Student: The target is a large polyvalent protein associated domain-containing protein from Bacteroidaceae, possibly just one domain of it: MKEEIITLETVKLLNAILPYRDFYQPSQSLVQKWLRETKNLHISIIRNACGYGYDICKADNGTYIADGMYKGPNDGGQWDTYEEALEAGIQEAIGLI

The starting binder is this nanobody: QVQLQESGGGLVQAGGSLRLSCAASGSSISDIVMDWDRQAPGKQRELVATITSSGITAYADSVKGRFTISRDNAKNTVYLQMNSLKPEDTAVYYCNALDTLGKYDGVEYWGQGTQVTVSS

This is the structural model for those sequences.
Amino acid sequence: MKEEIITLETVKLLNAILPYRDFYQPSQSLVQKWLRETKNLHISIIRNACGYGYDICKADNGTYIADGMYKGPNDGGQWDTYEEALEAGIQEAIGLI
Amino acid sequence: QVQLQESGGGLVQAGGSLRLSCAASGSSISDIVMDWDRQAPGKQRELVATITSSGITAYADSVKGRFTISRDNAKNTVYLQMNSLKPEDTAVYYCNALDTLGKYDGVEYWGQGTQVTVSS
């Protein structure tokens, strides 16, 4: 099973907050883990009838921070795939740092 | 093809402010990731601020809280508001556009740079 890597757009956001010399396109799962473990940002992907959305909460206690339940491009304001929603959630989480 | 021209640099006293502009031509920046980078003499170029097409921003720790990136798609222009300037901010500032062709494919365009000098 092949892990999805982050997009070039997301790399540009990540590079603003990390040393430029460590530029690498990590997997979504690695970035998600790093956000949870080092920045206290937990991203959940939520499947419903409209597609995939995301929620962002504090990793240490679950306190709500933000969500993307209506920020997506499809008719329900969501994403058509898990990985698209996760990419968007990662981008918003980086922008909260 | 995107062409970028920076302006607004100059000499400023520590604690002062400058606003850099990056005017784009050749195509619209509304779907493009825009960055400001800087390079001081003898140092590597560093990414200072990024703004995505959707308006998500991120900043280097050294400028967070002092610098603000923004975009005006109607004017095809990106700005860097630099407040509370320090001598360490002295550098040539470059505008960068990343035109993504797909998830992992893109073309970068760079401006020629504008000098910012902060005197103590």
């Amino acid at each position: 099973m092949k892990e999805e890597i982050i997009t070039l757009e997301t790399v540009k956001l990540l590079n603003a907050i990390l040393p430029y010399r460590d530029f690498y396109q990590p997997s979504q799962s690695l970035v998600q883990k790093w956000l949870r473990e080092t920045k206290n940002l937990h991203i959940s992907i939520i499947r419903n009838a409209c597609g995939y959305g995301y929620d962002i909460c504090k990793a240490d206690n679950g306190t709500y921070i933000a969500d993307g339940m209506y920020k997506g491009p499809n008719d329900g304001g969501q994403w058509d795939t898990y990985e698209e929603a996760l990419e968007a959630g990662i981008q918003e989480a980086i922008g909260l740092i | 093809q995107v062409q970028l021209q920076e302006s607004g640099g100059g000499l400023v006293q520590a604690g002062g402010s400058l606003r850099l502009s990056c005017a784009a031509s050749g195509s619209s920046i509304s779907d493009i990731v825009m960055d400001w980078d800087r390079q001081a003499p003898g140092k590597q170029r560093e990414l200072v601020a990024t703004i995505t097409s959707s308006g998500i921003t991120a900043y280097a720790d050294s400028v967070k809280g002092r610098f603000t990136i923004s975009r005006d798609n109607a004017k095809n222009t990106v700005y860097l508001q630099m407040n509370s300037l320090k001598p360490e901010d002295t550098a040539v500032y470059y505008c960068n556009a990343l035109d993504t062709l797909g998830k992992y494919d893109g073309v970068e365009y760079w401006g020629q740079g504008t000098q910012v000098t902060v005197s103590s």

How does it sit?

Tutor: Every structure and outcome here is a computed prediction, with no assay behind it. Numbering runs sequentially along each chain. The nanobody surrounds target K12, on a helix, with salt bridges from D35 and E108, a hydrogen bond from N96 and packing from L98. In CDR2, T50, T52, I56 and A58 cover target L13, while K103 and Y104 of CDR3 lie along target residues E4 to L8.

Student: With that as the parent sequence, what do T52D, L98W, K103M and D105T do?

Tutor: The modelled interface deteriorates sharply, and the mutant cannot be placed reliably. T52 lay against target E9 and L13, where aspartate may face repulsion, and tryptophan may crowd target L8 and K12. Neither edit is isolated.

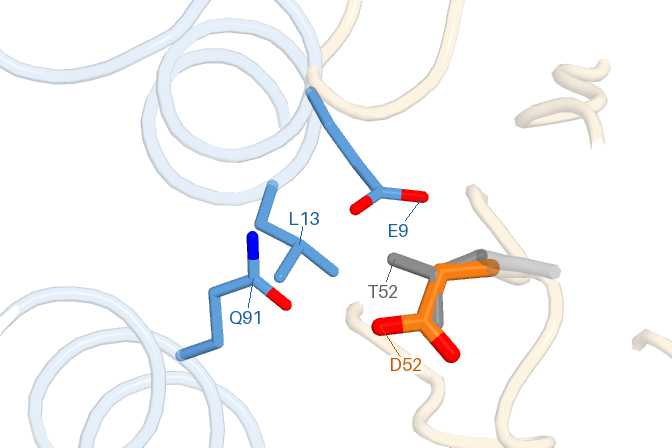
T52D overlaid on the parent pose near target E9, L13 and Q91, with the old side chain gray, the new orange and target residues blue. Each close-up shows one of several predicted models, with close polar atoms joined by dashes; the description keeps to bonds found in a majority of the models.

Student: What about D35E and I56S?

Tutor: Again there is a large deterioration, with no dependable pose. Serine would give up much of I56's packing against target L13 and Q91, and the longer glutamate may fit poorly where D35 paired with target K12.

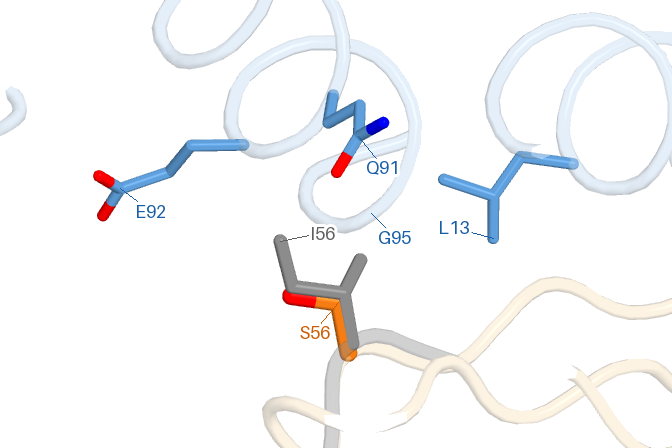
I56S overlaid on the parent pose, with target L13, Q91, E92 and G95.

Student: And T52H, I56K, L98N and E108Y?

Tutor: The modelled interface deteriorates severely. No trustworthy pose emerges, but the edits would put polar groups against target L8 and L13 and remove E108's salt bridge to target K12.

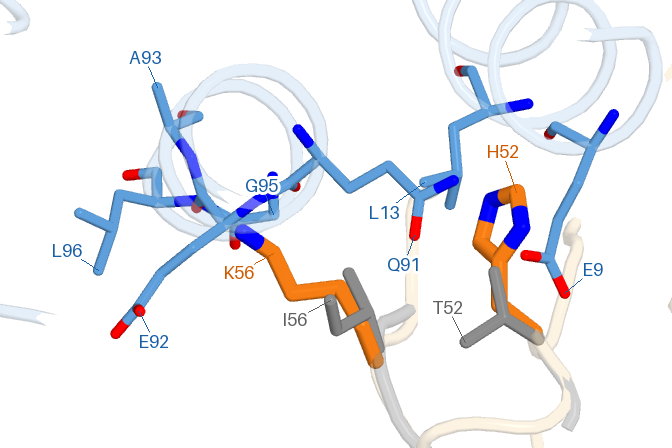
T52H and I56K overlaid on the parent pose, near target E9, L13, Q91 and E92.

Student: How do Y59K, T100S, Y104R and D105E fare?

Tutor: The modelled interface improves, and this mutant becomes the parent sequence. R104 keeps tyrosine's contact with target I5, though not its hydrogen bond to E4 or packing against T7. Binder K103 trades a backbone bond with target L8 for bonding and packing at I5. Positions 59, 100 and 105 hardly reach the target, so the rearranged loop contacts are a possible cause.

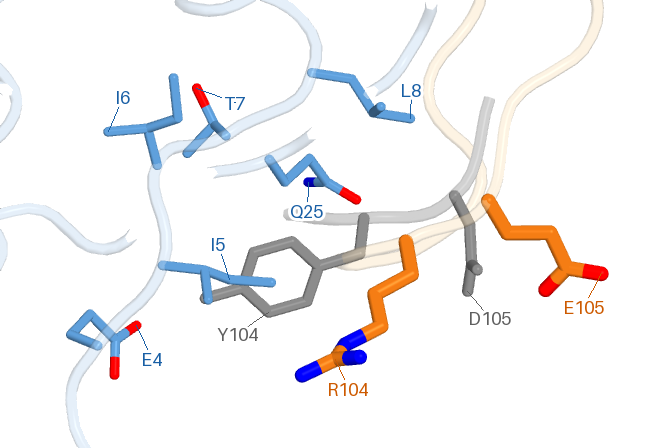
Y104R and D105E beside target E4 to L8 and Q25.

Student: What follows from N96G and R104V?

Tutor: A deterioration of the modelled interface. Glycine loses N96's hydrogen bond to target K12, and valine leaves target I5, only grazing L8. Either loss could matter.

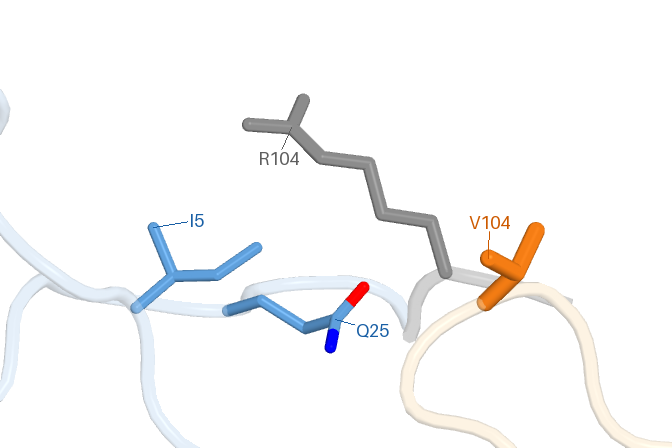
R104V with target I5 and Q25.

Student: What about L98F and G102Y?

Tutor: This pair makes the modelled interface deteriorate. Phenylalanine meets target L8 and K12 as leucine did, and position 102 still has no lasting contact. However, binder K103 loses its links to target E4 and I5, suggesting that the added bulk disturbs the loop.

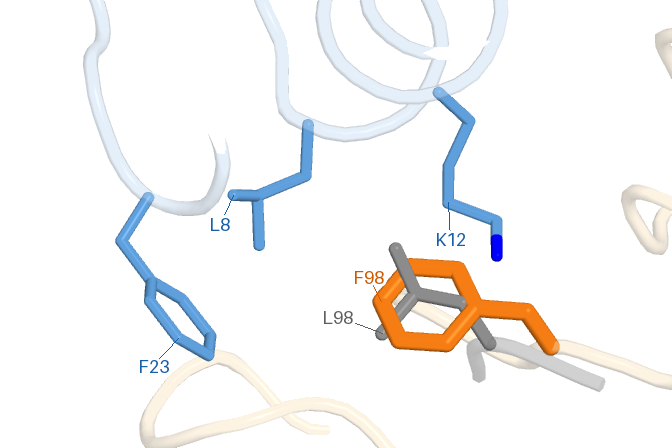
L98F with target L8, K12 and F23.

Student: And D35L with T52L?

Tutor: The modelled interface improves, and both edits join the parent sequence. L52 keeps threonine's contacts with target E9 and L13 and also reaches Q91. L35 gives up the salt bridge but still rests against target K12, whose long hydrocarbon stem can suit a nonpolar neighbour. Binder K103 regains its backbone bond to target L8, while S53 and N96 lose hydrogen bonding. Better packing plausibly outweighs the polar losses.

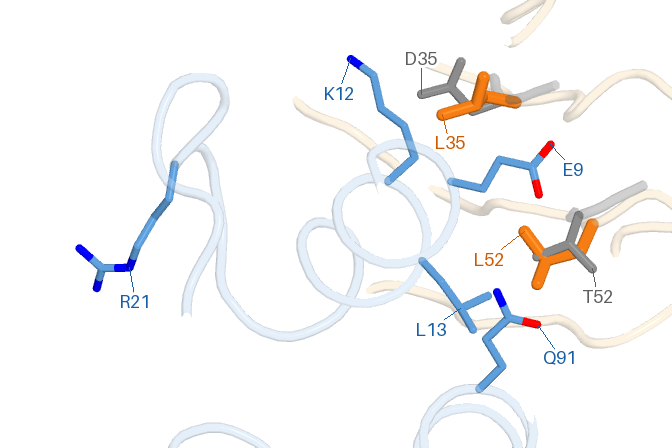
T52L and D35L with target E9, K12, L13, R21 and Q91.

Student: What happens with the reversions L52T, K59Y, R104Y and E105D?

Tutor: The modelled interface deteriorates greatly, leaving no reliable pose. L52's reach to target Q91 and R104's contact with target I5 may be missed. Yet the starting design had a pose with all these restored residues, so context seems to matter.

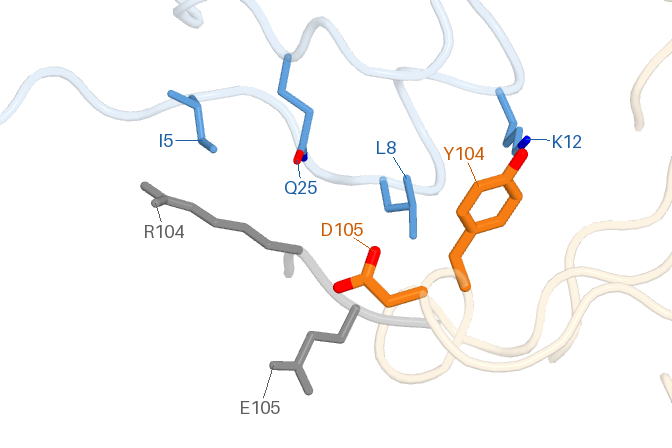
R104Y and E105D overlaid on the parent pose, with target I5, L8, K12 and Q25.

Student: How about L52I, K59R, L98N and S100G?

Tutor: Here the modelled interface deteriorates. I52 keeps leucine's partners and R59 stays peripheral, but N98 loses target L8 and G100 loses target E9. Binder K103 also lets go of target E4, T7 and L8. A looser CDR3 may outweigh the contacts that binder V33 and S53 gain.

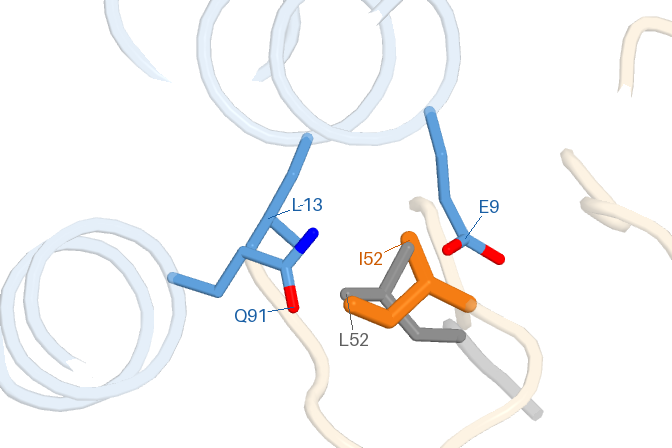
L52I with target E9, L13 and Q91.

Student: What do L35K and R104L give?

Tutor: The modelled interface deteriorates. K35 scarcely meets target K12, where leucine packed, perhaps because like charges repel. L104 only brushes target I5 and its surroundings, without arginine's steady contact.

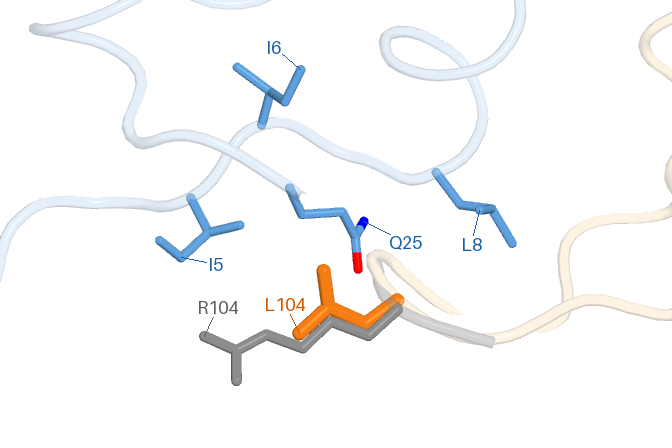
R104L with target I5, I6, L8 and Q25.

Student: And D31N, I32D, D99R and G102T?

Tutor: With these the modelled interface improves, so all four enter the parent sequence. Their own contacts don't explain it: position 31 skims target E9 and the rest make no lasting contact, before or after. Elsewhere, binder R104 gains a salt bridge to target E4, L98 reaches target E9, and S100 switches from packing against E9 to hydrogen bonding. The edits may act through loop shape.

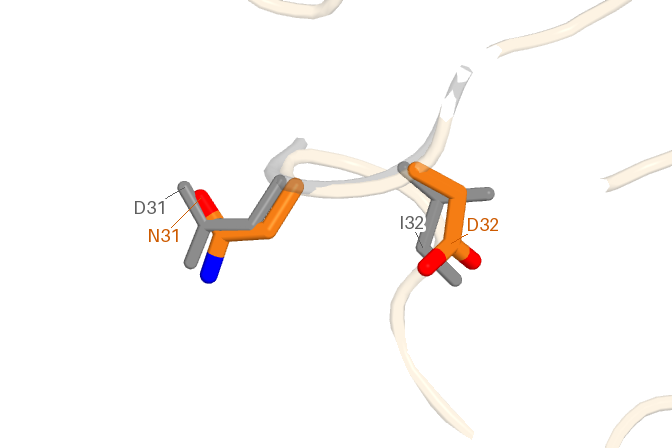
D31N and I32D, with no target residue near enough to draw.

Student: What about L35D, L52V, K59V and E108Y?

Tutor: The modelled interface deteriorates markedly. D35 restores its salt bridge to target K12, but Y108 forfeits the one glutamate made, and binder T50 loses hold of that lysine. The shorter V52 touches target E9 and L13 but misses Q91, while position 59 remains marginal. The damage is probably shared.

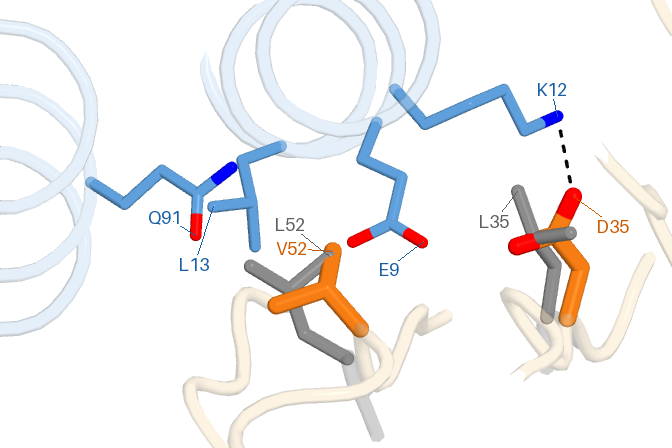
L52V and L35D with target E9, K12, L13 and Q91.

Student: How do V33T, K103F, R104L and G106R turn out?

Tutor: They bring a steep deterioration. F103 and L104 lose the contacts along target E4 to L8, and T33 retains little contact with target E9. R106 gains packing and a salt bridge at target E9, apparently too little to compensate.

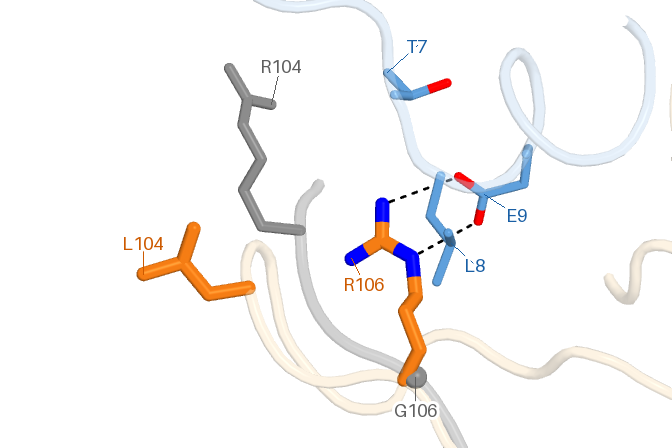
R104L and G106R near target T7, L8 and E9, with the parent overlaid on the mutant's pose.

Student: And L52E with K59R?

Tutor: The modelled interface deteriorates drastically, and the nanobody sits differently. E52 leaves target L13 and Q91 for Y24, S27 and L30, while R59 has no stable partner. A negative charge probably suits the original site poorly, beside the target's nonpolar L13 and acidic E9.

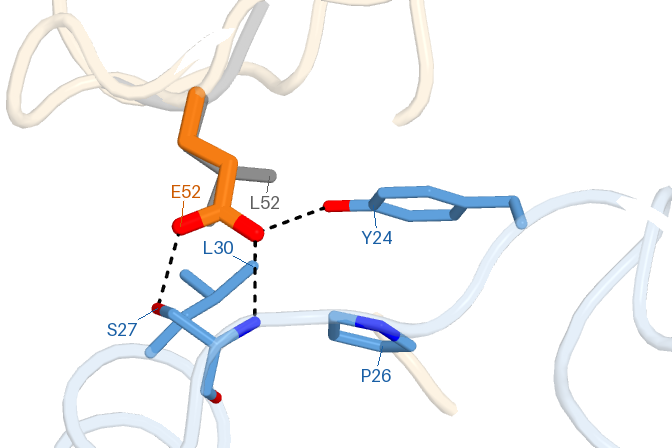
L52E near target Y24, P26, S27 and L30, with the parent overlaid on the mutant's pose.

Student: What do L98K and K103L do?

Tutor: The modelled interface deteriorates heavily, and no pose is credible. L98 lay against target L8, E9 and K12, so lysine would bring a positive charge near K12. Replacing K103 may also unsettle its contacts with target T7 and L8.

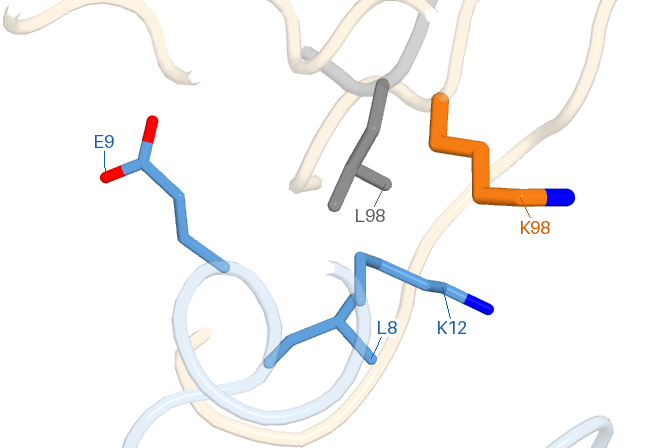
L98K with target L8, E9 and K12.

Student: What about L52T, S100T, R104Y and E105D?

Tutor: The modelled interface deteriorates. T52 falls short of target Q91, and T100 loses serine's hydrogen bond to target E9. Y104 lies against target I5 and T7 but offers E4 a hydrogen bond in place of a salt bridge, while position 105 stays at the edge. These losses plausibly add up.

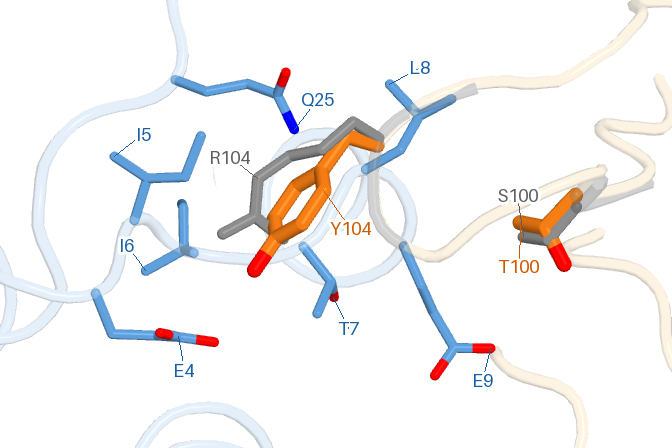
R104Y and S100T with target E4 to E9 and Q25.

Student: Which design is best overall?

Tutor: The parent sequence carrying D31N, I32D, D35L, T52L, Y59K, D99R, T100S, G102T, Y104R and D105E. Its modelled interface improves greatly on the start and is predicted with confidence: QVQLQESGGGLVQAGGSLRLSCAASGSSISNDVMLWDRQAPGKQRELVATILSSGITAKADSVKGRFTISRDNAKNTVYLQMNSLKPEDTAVYYCNALRSLTKREGVEYWGQGTQVTVSS

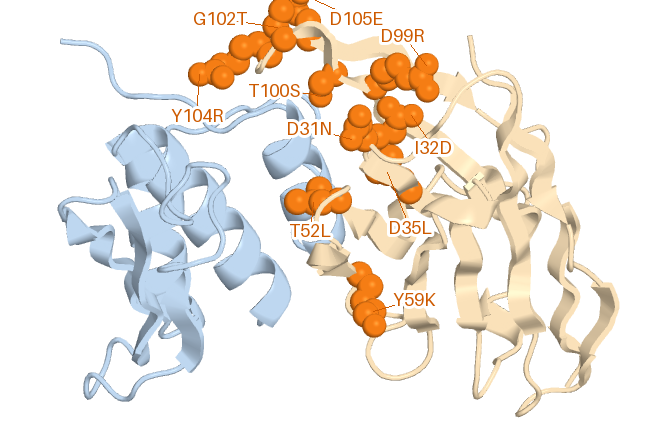
The final complex, with the target pale blue, the binder pale orange and side chains changed from the start as orange spheres.

Student: What does this target want from a binder?

Tutor: The predictions favor nonpolar cover on its helix, with polar partners around it. Binder L35 and L98 pack against target K12 while E108 pairs with its charge. Binder T50, L52, I56 and A58 cover target L13, with leucine at 52 long enough to reach Q91. In CDR3, they favor serine at 100 bonding to target E9, lysine at 103 along target T7 and L8, and arginine at 104 meeting target E4 and I5.

They argue against charged or shorter side chains at binder position 52, lysine at 35, polar residues at 56, aromatic or polar replacements for L98, hydrophobic replacements at 103 and 104, and losing the acid at 108. Since every mutant combines edits, each of these preferences is an inference.